Designing a minibinder for CLAVATA3 INSENSITIVE RECEPTOR KINASE 4

A lone histidine sits in a loop of an otherwise leucine-rich site on CLAVATA3 INSENSITIVE RECEPTOR KINASE 4, a protein from rosid plants and the target of this 88-residue minibinder. All structures here are computer models, and the effects on binding are predicted from them rather than measured.

Target segment: MASTGLLGMLSPSIGNLSHLRTMLLQNNQLSGPIPDEIGKLSELQTLDLSGNQFVGAIPSSLGSLTHLSYMRLNKNNLSEHIPRDVANLTDFSFLDLSFNNLSGPTPKILANGYSITGNNFLCTSSPSQKL

Starting binder: PIDIELTFRIDDNGNLVLYAFLFIDPDDEPDDDEEFEKEFKDLIEFLRDLLELNGKSEKIIKRFEKEIKKDWKKNGKRFFYFKEEFKN

The predicted pose of the binder on its target:
């Protein structure tokens, strides 16, 4: 067996799929950053990128995806902070950011269910205030 | 507009499998073929980018493109299910 799963990077061209509702790419071998263009997918409801080799920050542009209800980014090499715009999305049935390299203060996460375990540099802090 | 659901899973034998569902709402038909073809072209280019490093991708992408475009124009289909295994 030569290789299993998708290889290479997730192209910014994903942002052209304005009516994409579901993208399940879990347990592949994707690398590089999650492109900021993913925030153009205004109808996206379900996203699973877990179990890949993604690096860099969680794009704050994901906070524009007000219909997103299920997102798994766990078991990658994502770093930097959890964006406040993502934490503020209220329609998540499930949000999994566990087992990455996320750091900094942990914002108040408004998802109905979530996990951030396995991020060694996240800090316990007061939740972000809501208006 | 073409509503899209895409899944790439690894089956129990370690094979990559593409599942694609495409839906065209009959109440929201494109005004002309140019709009359909642009949205479909964007999907094909994304799939080509995504599968660039996986073998046999061009053959599968060409088959996907041919089947959907034919059925859209000749058969009036508005719901498409496509499943492909990438055995290697």
């Amino acid at each position: 067996m030569a290789s299993t799963g998708l290889l290479g990077m997730l192209s910014p061209s994903i942002g052209n799929l304005s009516h994409l509702r579901t993208m399940l790419l879990q347990n592949n071998q994707l690398s590089g950053p999650i492109p900021d263009e993913i925030g153009k997918l205004s109808e996206l409801q379900t996203l699973d990128l877990s179990g890949n080799q993604f690096v860099g920050a969680i794009p704050s542009s994901l906070g524009s995806l007000t219909h997103l209800s299920y997102m798994r980014l766990n078991k990658n090499n994502l770093s930097e902070h959890i964006p406040r715009d993502v934490a503020n999305l209220t329609d998540f049935s499930f949000l999994d950011l566990s087992f990455n390299n996320l750091s900094g203060p942990t914002p108040k996460i408004l998802a109905n269910g979530y996990s951030i375990t396995g991020n060694n540099f996240l800090c316990t802090s007061s939740p972000s205030q809501k208006l | 507009p073409i509503d899209i659901e895409l899944t790439f899973r690894i089956d129990d034998n370690g094979n990559l499998v593409l599942y694609a569902f495409l839906f065209i709402d009959p109440d929201d038909e494109p005004d002309d073929d140019e709009e359909f073809e642009k949205e479909f072209k964007d999907l094909i280019e994304f799939l080509r980018d995504l599968l660039e490093l996986n073998g046999k991708s061009e053959k599968i992408i060409k088959r996907f493109e041919k089947e959907i475009k034919k059925d859209w124009k000749k058969n009036g289909k508005r719901f498409f299910y496509f499943k492909e295994e990438f055995k290697n």

The binder's first strand pairs with the target's backbone from that histidine, H19, to L24, while its first helix lies across target residues such as L10, I14 and L17. Each step mutates the working design, meaning the best binder so far, and is compared with it.

Step 1. Binder L50, in the helix, rests against target L6. Would L50F be worth keeping?

Result: No, predicted binding declines. The ring reaches target L6, L10, L25 and L30, but contacts shift elsewhere, and binder D49 loses its hydrogen bond to target S11. The extra bulk may unseat the helix.

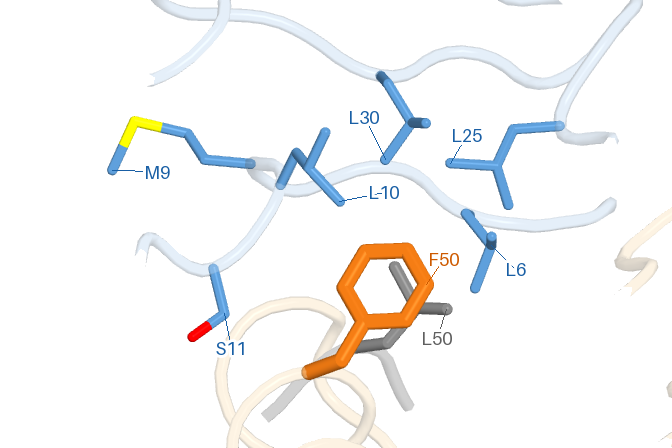
L50F near target L6, L10, L25 and L30, with the old side chain gray, the new one orange and target residues blue. Only one of the repeated predictions is pictured each time, with dashes for its possible hydrogen bonds; the text counts only contacts that most of the models share.

Step 2. Binder D42, also in the helix, touches target N16. Does D42F give better predicted affinity than the working design has?

Result: No, computed affinity is about equal, and D42 stays. Phenylalanine meets the same polar neighbour, which probably offers a ring little to gain.

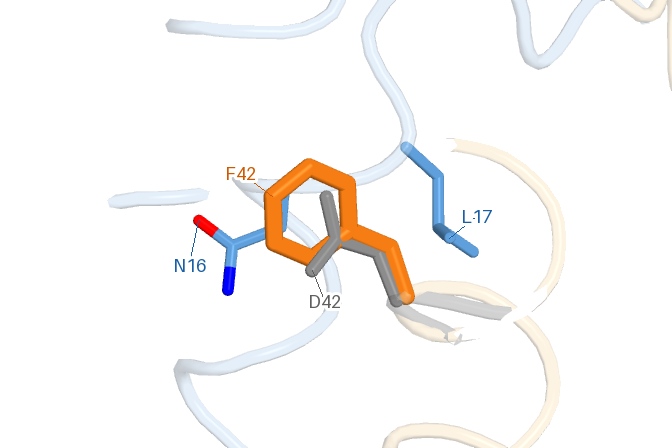
D42F beside target N16 and L17.

Step 3. Would L50R, replacing the binder leucine that meets target L6, change predicted binding?

Result: Yes, it is far weaker, and the binder cannot be placed reliably. A charge is probably costly to bury among the target's leucines.

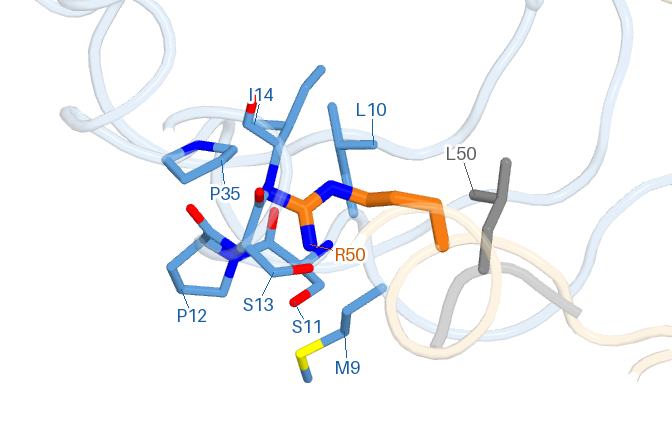
L50R, overlaid on the earlier design's pose, near target L10, S11 and I14.

Step 4. In the binder helix, L43 lies against target L17, and L53 against target L7. What verdict would you give L43N+L53F?

Result: Unfavourable; predicted binding drops sharply. No convincing complex emerges. Losing a hydrophobic contact could be responsible, but this step cannot separate the two mutations.

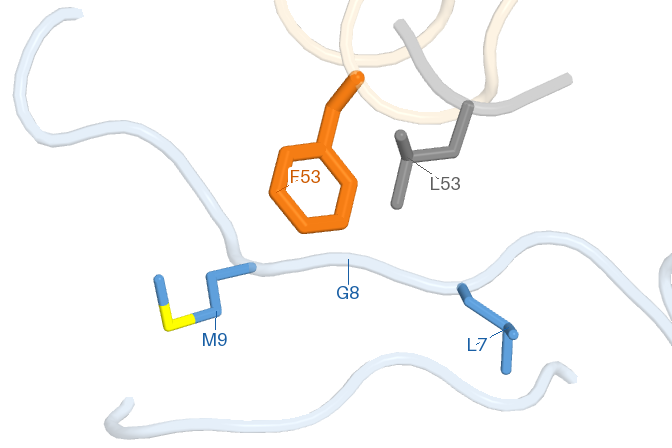
L53F beside target L7, G8 and M9.

Step 5. Binder F46 nestles among target L10, I14, L17 and M23. If F46D were adopted, would it be worth keeping?

Result: No, modelled binding declines greatly, and the binder's position becomes uncertain. A short, charged aspartate is presumably unable to cover this hydrophobic patch.

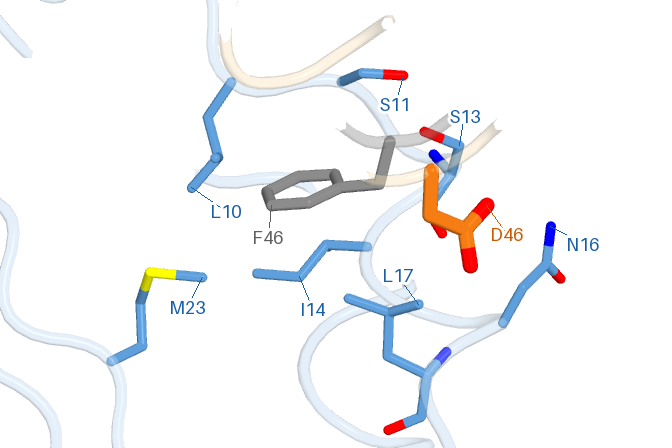
F46D, superimposed on the earlier pose, among target L10, I14, L17 and M23.

Step 6. Does L43Q, changing only the binder leucine that touches target L17, improve predicted affinity?

Result: No, expected affinity is far poorer, with no dependable arrangement of the two chains. Position 43 seems to need a nonpolar side chain, which could also account for step 4.

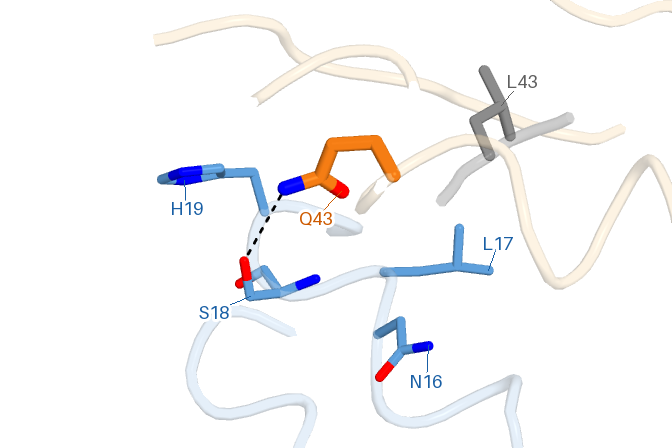
L43Q near target N16, L17 and H19.

Step 7. Binder E39, in the helix, only grazes target H19, while binder L53 leans on target L7. Would E39I+L53A make any difference?

Result: Yes, the binder is predicted to bind more strongly, and this becomes the working design. Binder I39, I2 and I4 now gather against target H19. Binder A53 has no lasting contact, binder N54 gains one with target L6, and binder D3 loses both its salt bridge to target R21 and its proximity to the like-charged target E43. Nonpolar cover for the histidine ring may explain the gain, though neither mutation is tested alone.

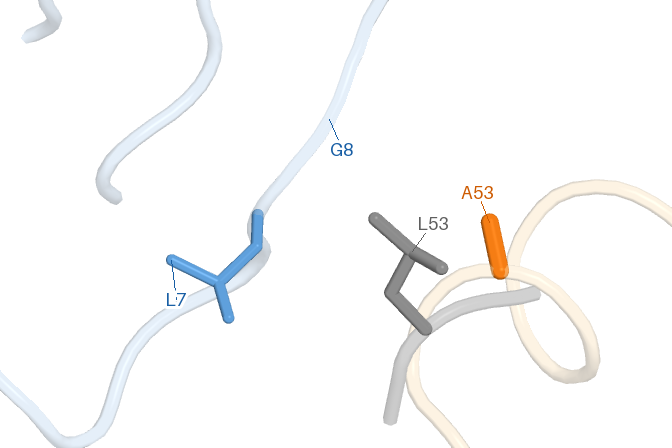
L53A beside target L7 and G8.

Step 8. Binder F8, on the first strand, touches target L6 and L25 and forms a backbone hydrogen bond with target L24. What is your verdict on F8W?

Result: Favourable; computed binding goes up, and W8 joins the working design. Tryptophan lies along target L25, Q26 and N27 and hydrogen-bonds to the Q26 backbone. Its broad ring, which carries an NH group, probably suits this partly polar loop.

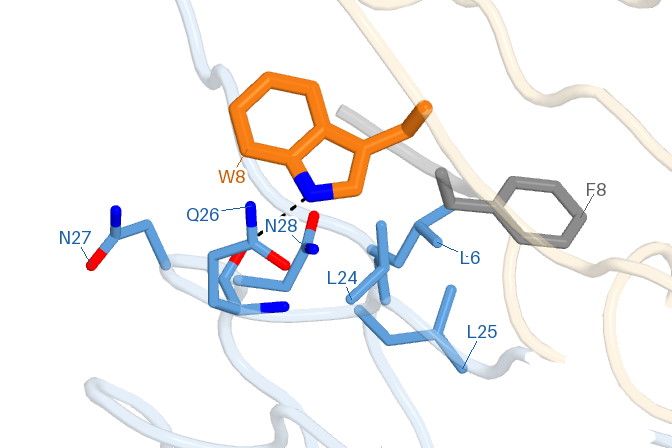
F8W near target L25, Q26 and N27.

Step 9. Binder L43 still meets target L17, while binder L50 now only brushes target L6, L7 and L30. Would L43M+L50F be worth adopting?

Result: No, predicted binding falls steeply. The methionine hardly reaches target L17, and the phenylalanine presses on target L10, L25 and L30. Crowding at position 50 would echo step 1, but either mutation may contribute.

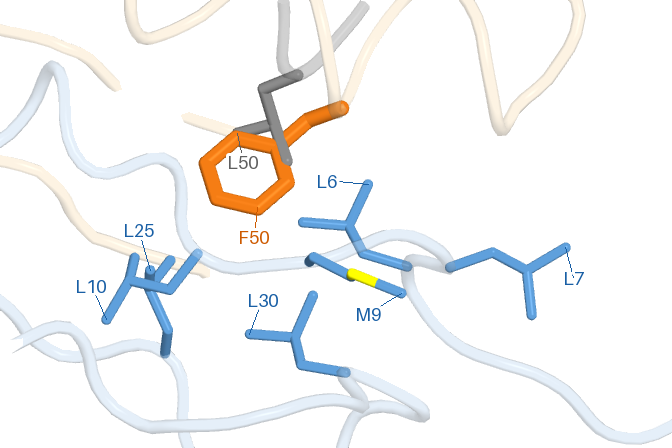
L50F among target L10, L25 and L30.

Step 10. Binder L6 contacts target L20 and M23 and pairs with the backbone of target T22 and L24; binder W8 lies along target L25 to N27. Does L6P+W8F give better modelled affinity?

Result: No, it is predicted to be far poorer, and no trustworthy placement is found. Proline lacks a backbone NH and probably disrupts the strand pairing, while W8F undoes an earlier gain.

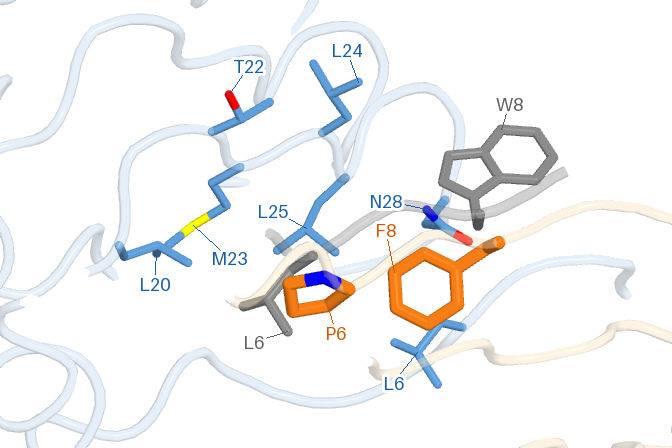
L6P+W8F with target L20, T22, M23, L24 and L25.

Step 11. Binder T7 skims target L24, and binder L16, on the second strand, touches target G5 and L6. Would T7F+L16S alter predicted binding?

Result: No, essentially not, so neither is kept. The phenylalanine settles on target L24 and the serine makes no steady contact. Binder W8 shifts toward target G5 and L6, giving up target Q26. Gains and losses may cancel, or both positions may matter little.

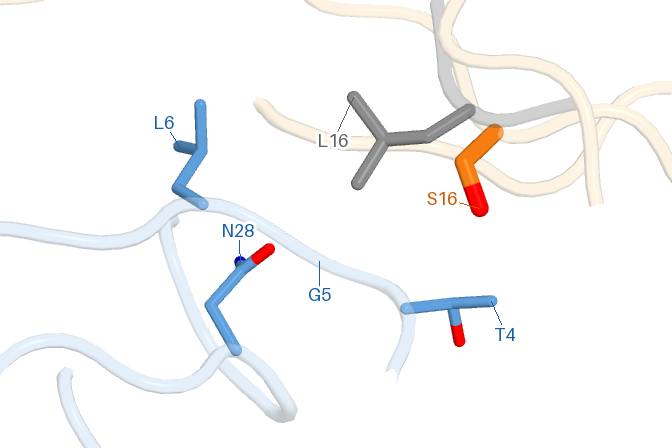
L16S near target T4, G5 and L6.

Step 12. Binder L50 remains in light contact with target L6, L7 and L30. How would you judge L50F alone in the present working design?

Result: Unfavourable; expected binding goes down a long way. The ring sits against target L6 and L30, so closer contact again fails to help. The space may fit leucine better than a rigid ring, and this mutation could suffice to explain step 9.

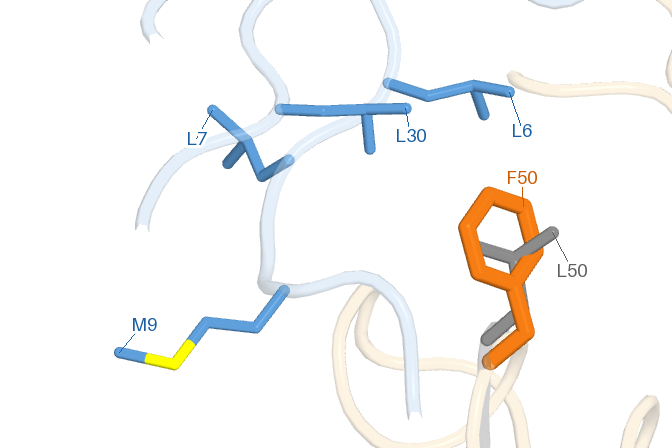
L50F beside target L6, L7 and L30.

Step 13. Binder W8 covers target L25, Q26 and N27, and binder L16 meets target G5 and L6. Would W8L+L16Q earn a place?

Result: No, computed binding declines. The leucine touches target L6 and makes a backbone hydrogen bond with target L24, while the glutamine keeps only target G5. Lost coverage of the loop is a plausible cause, though the mutations are not separated.

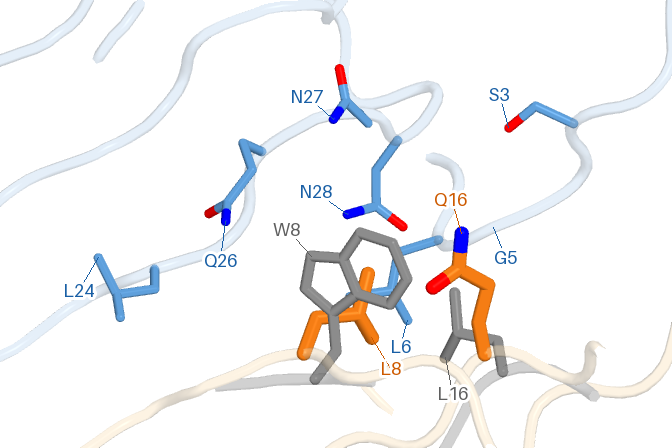
W8L+L16Q near target G5, L6, L24 and Q26.

Step 14. Binder I2, early in the first strand, rests on target H19. Does I2M raise predicted affinity above that of the working design?

Result: No, modelled affinity is far poorer. Methionine still touches target H19, so the contacts do not explain the loss.

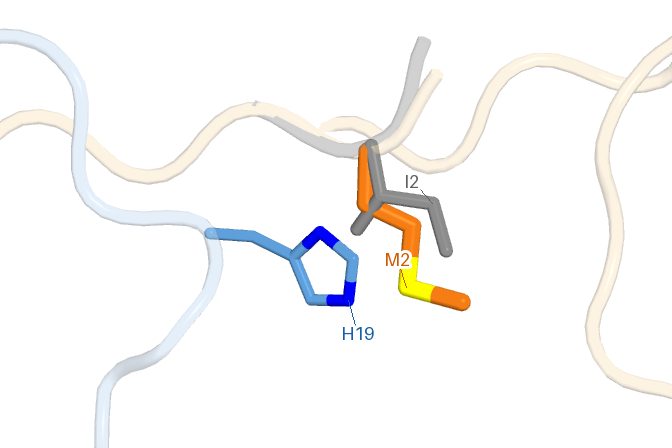
I2M beside target H19.

Step 15. Would W8I, replacing just the binder ring that spans target L25 to N27, affect predicted binding?

Result: Yes, it weakens. Isoleucine holds target L25 and pairs with the backbone of target L24, but misses Q26 and N27. Other contacts shift too, with binder L43 slipping from target L17. Tryptophan's greater reach appears to matter.

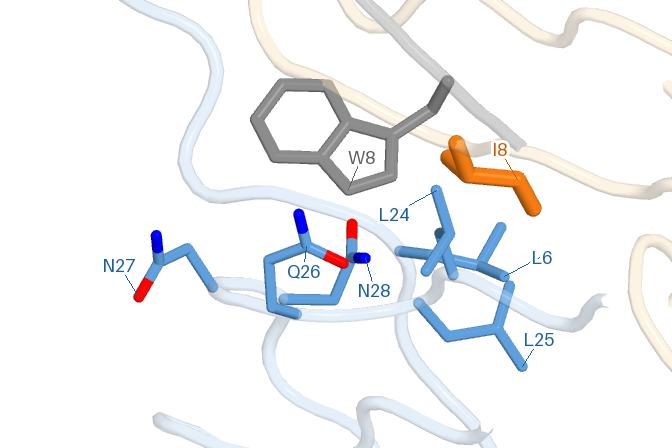
W8I near target L24, L25, Q26 and N27.

Step 16. Binder L16 sits against target G5 and L6, and binder L43 against target L17. What verdict does L16I+L43F deserve?

Result: Unfavourable; predicted binding drops heavily. The isoleucine touches target T4 and G5, and the phenylalanine scarcely meets target L17. Since position 16 accepted serine in step 11, a poor fit at 43 is the likelier cause, though unproven.

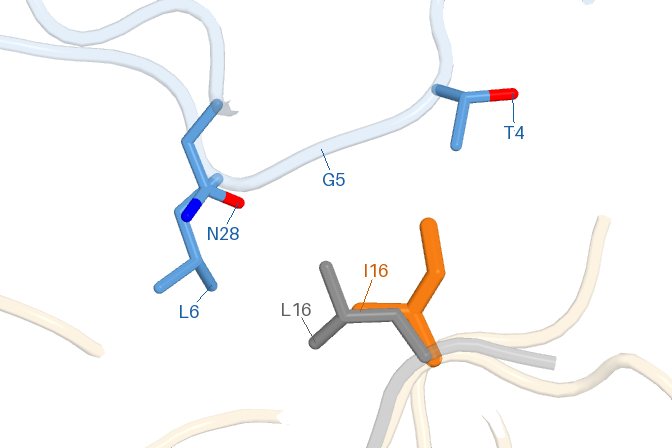
L16I beside target T4, G5 and L6.

Step 17. Binder I2 contacts target H19, and binder L16 contacts target G5 and L6. Would I2V+L16K be worth keeping?

Result: Not especially; computed binding barely changes, and the working design stands. Valine retains target H19, while lysine lies against target T4 and hydrogen-bonds to its backbone. Binder W8 again trades target Q26 for G5 and L6. Valine, like isoleucine, branches close to the backbone, which may suit this strand better than methionine does.

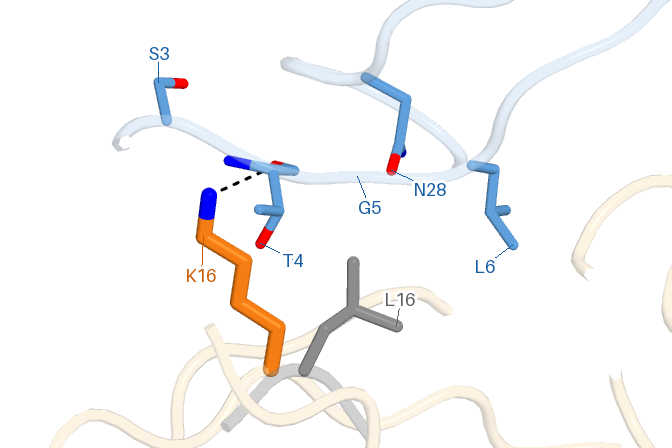
L16K near target T4, G5 and L6.

Step 18. Binder F46 covers target L10, S11, I14 and L17, while binder A53 just brushes target L7 and G8. Does F46D+A53S give better expected affinity?

Result: No, predicted affinity is far poorer, and the model settles on no reliable complex. F46D alone was similarly damaging in step 5, so it probably dominates here.

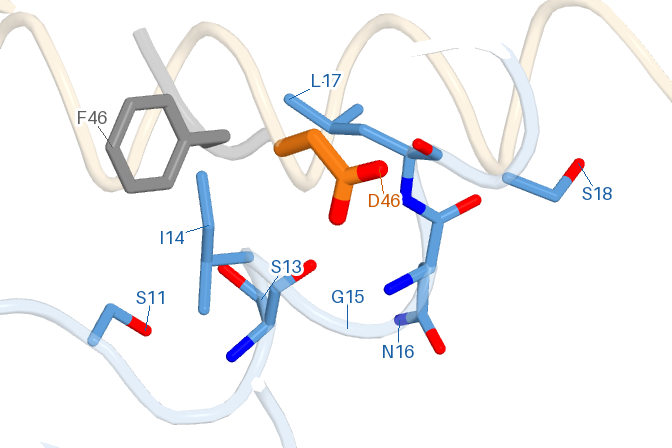
F46D, laid over the earlier pose, near target S11, I14 and L17.

The best design overall is the one from step 8, carrying F8W+E39I+L53A. It is predicted to bind far better than the starting binder, and its interface is modelled with confidence.

Final binder: PIDIELTWRIDDNGNLVLYAFLFIDPDDEPDDDEEFEKIFKDLIEFLRDLLEANGKSEKIIKRFEKEIKKDWKKNGKRFFYFKEEFKN

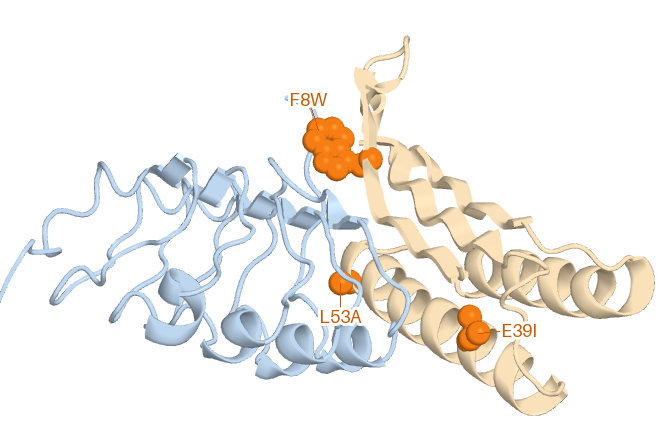
The final complex, with the target pale blue, the binder pale orange and the side chains that differ from the start as orange spheres.

What does this target want from a binder? The predictions favour a paired strand alongside a helix with a hydrophobic face. On the strand, binder I4 and L6 supply backbone hydrogen bonds, and tryptophan is the best residue tried at position 8, against target L25 to N27. Its hydrogen bond to target Q26 may be dispensable, since two variants lose it at little predicted cost. Around target H19, the models favour branched nonpolar side chains: isoleucine or perhaps valine at binder position 2, and isoleucine at 39, tested only together with alanine at 53.

On the binder helix, the predictions favour phenylalanine at 46 over target L10, I14 and L17, with leucines at 43 and 50. Binder position 42 looks more permissive, as do 7 and 16, although those two change only in paired mutations. The models argue against charge at 46 or 50, a polar residue at 43, methionine at 2 and, probably, proline in the pairing strand. They also disfavour phenylalanine at 50, which touches more of the target yet lowers predicted binding.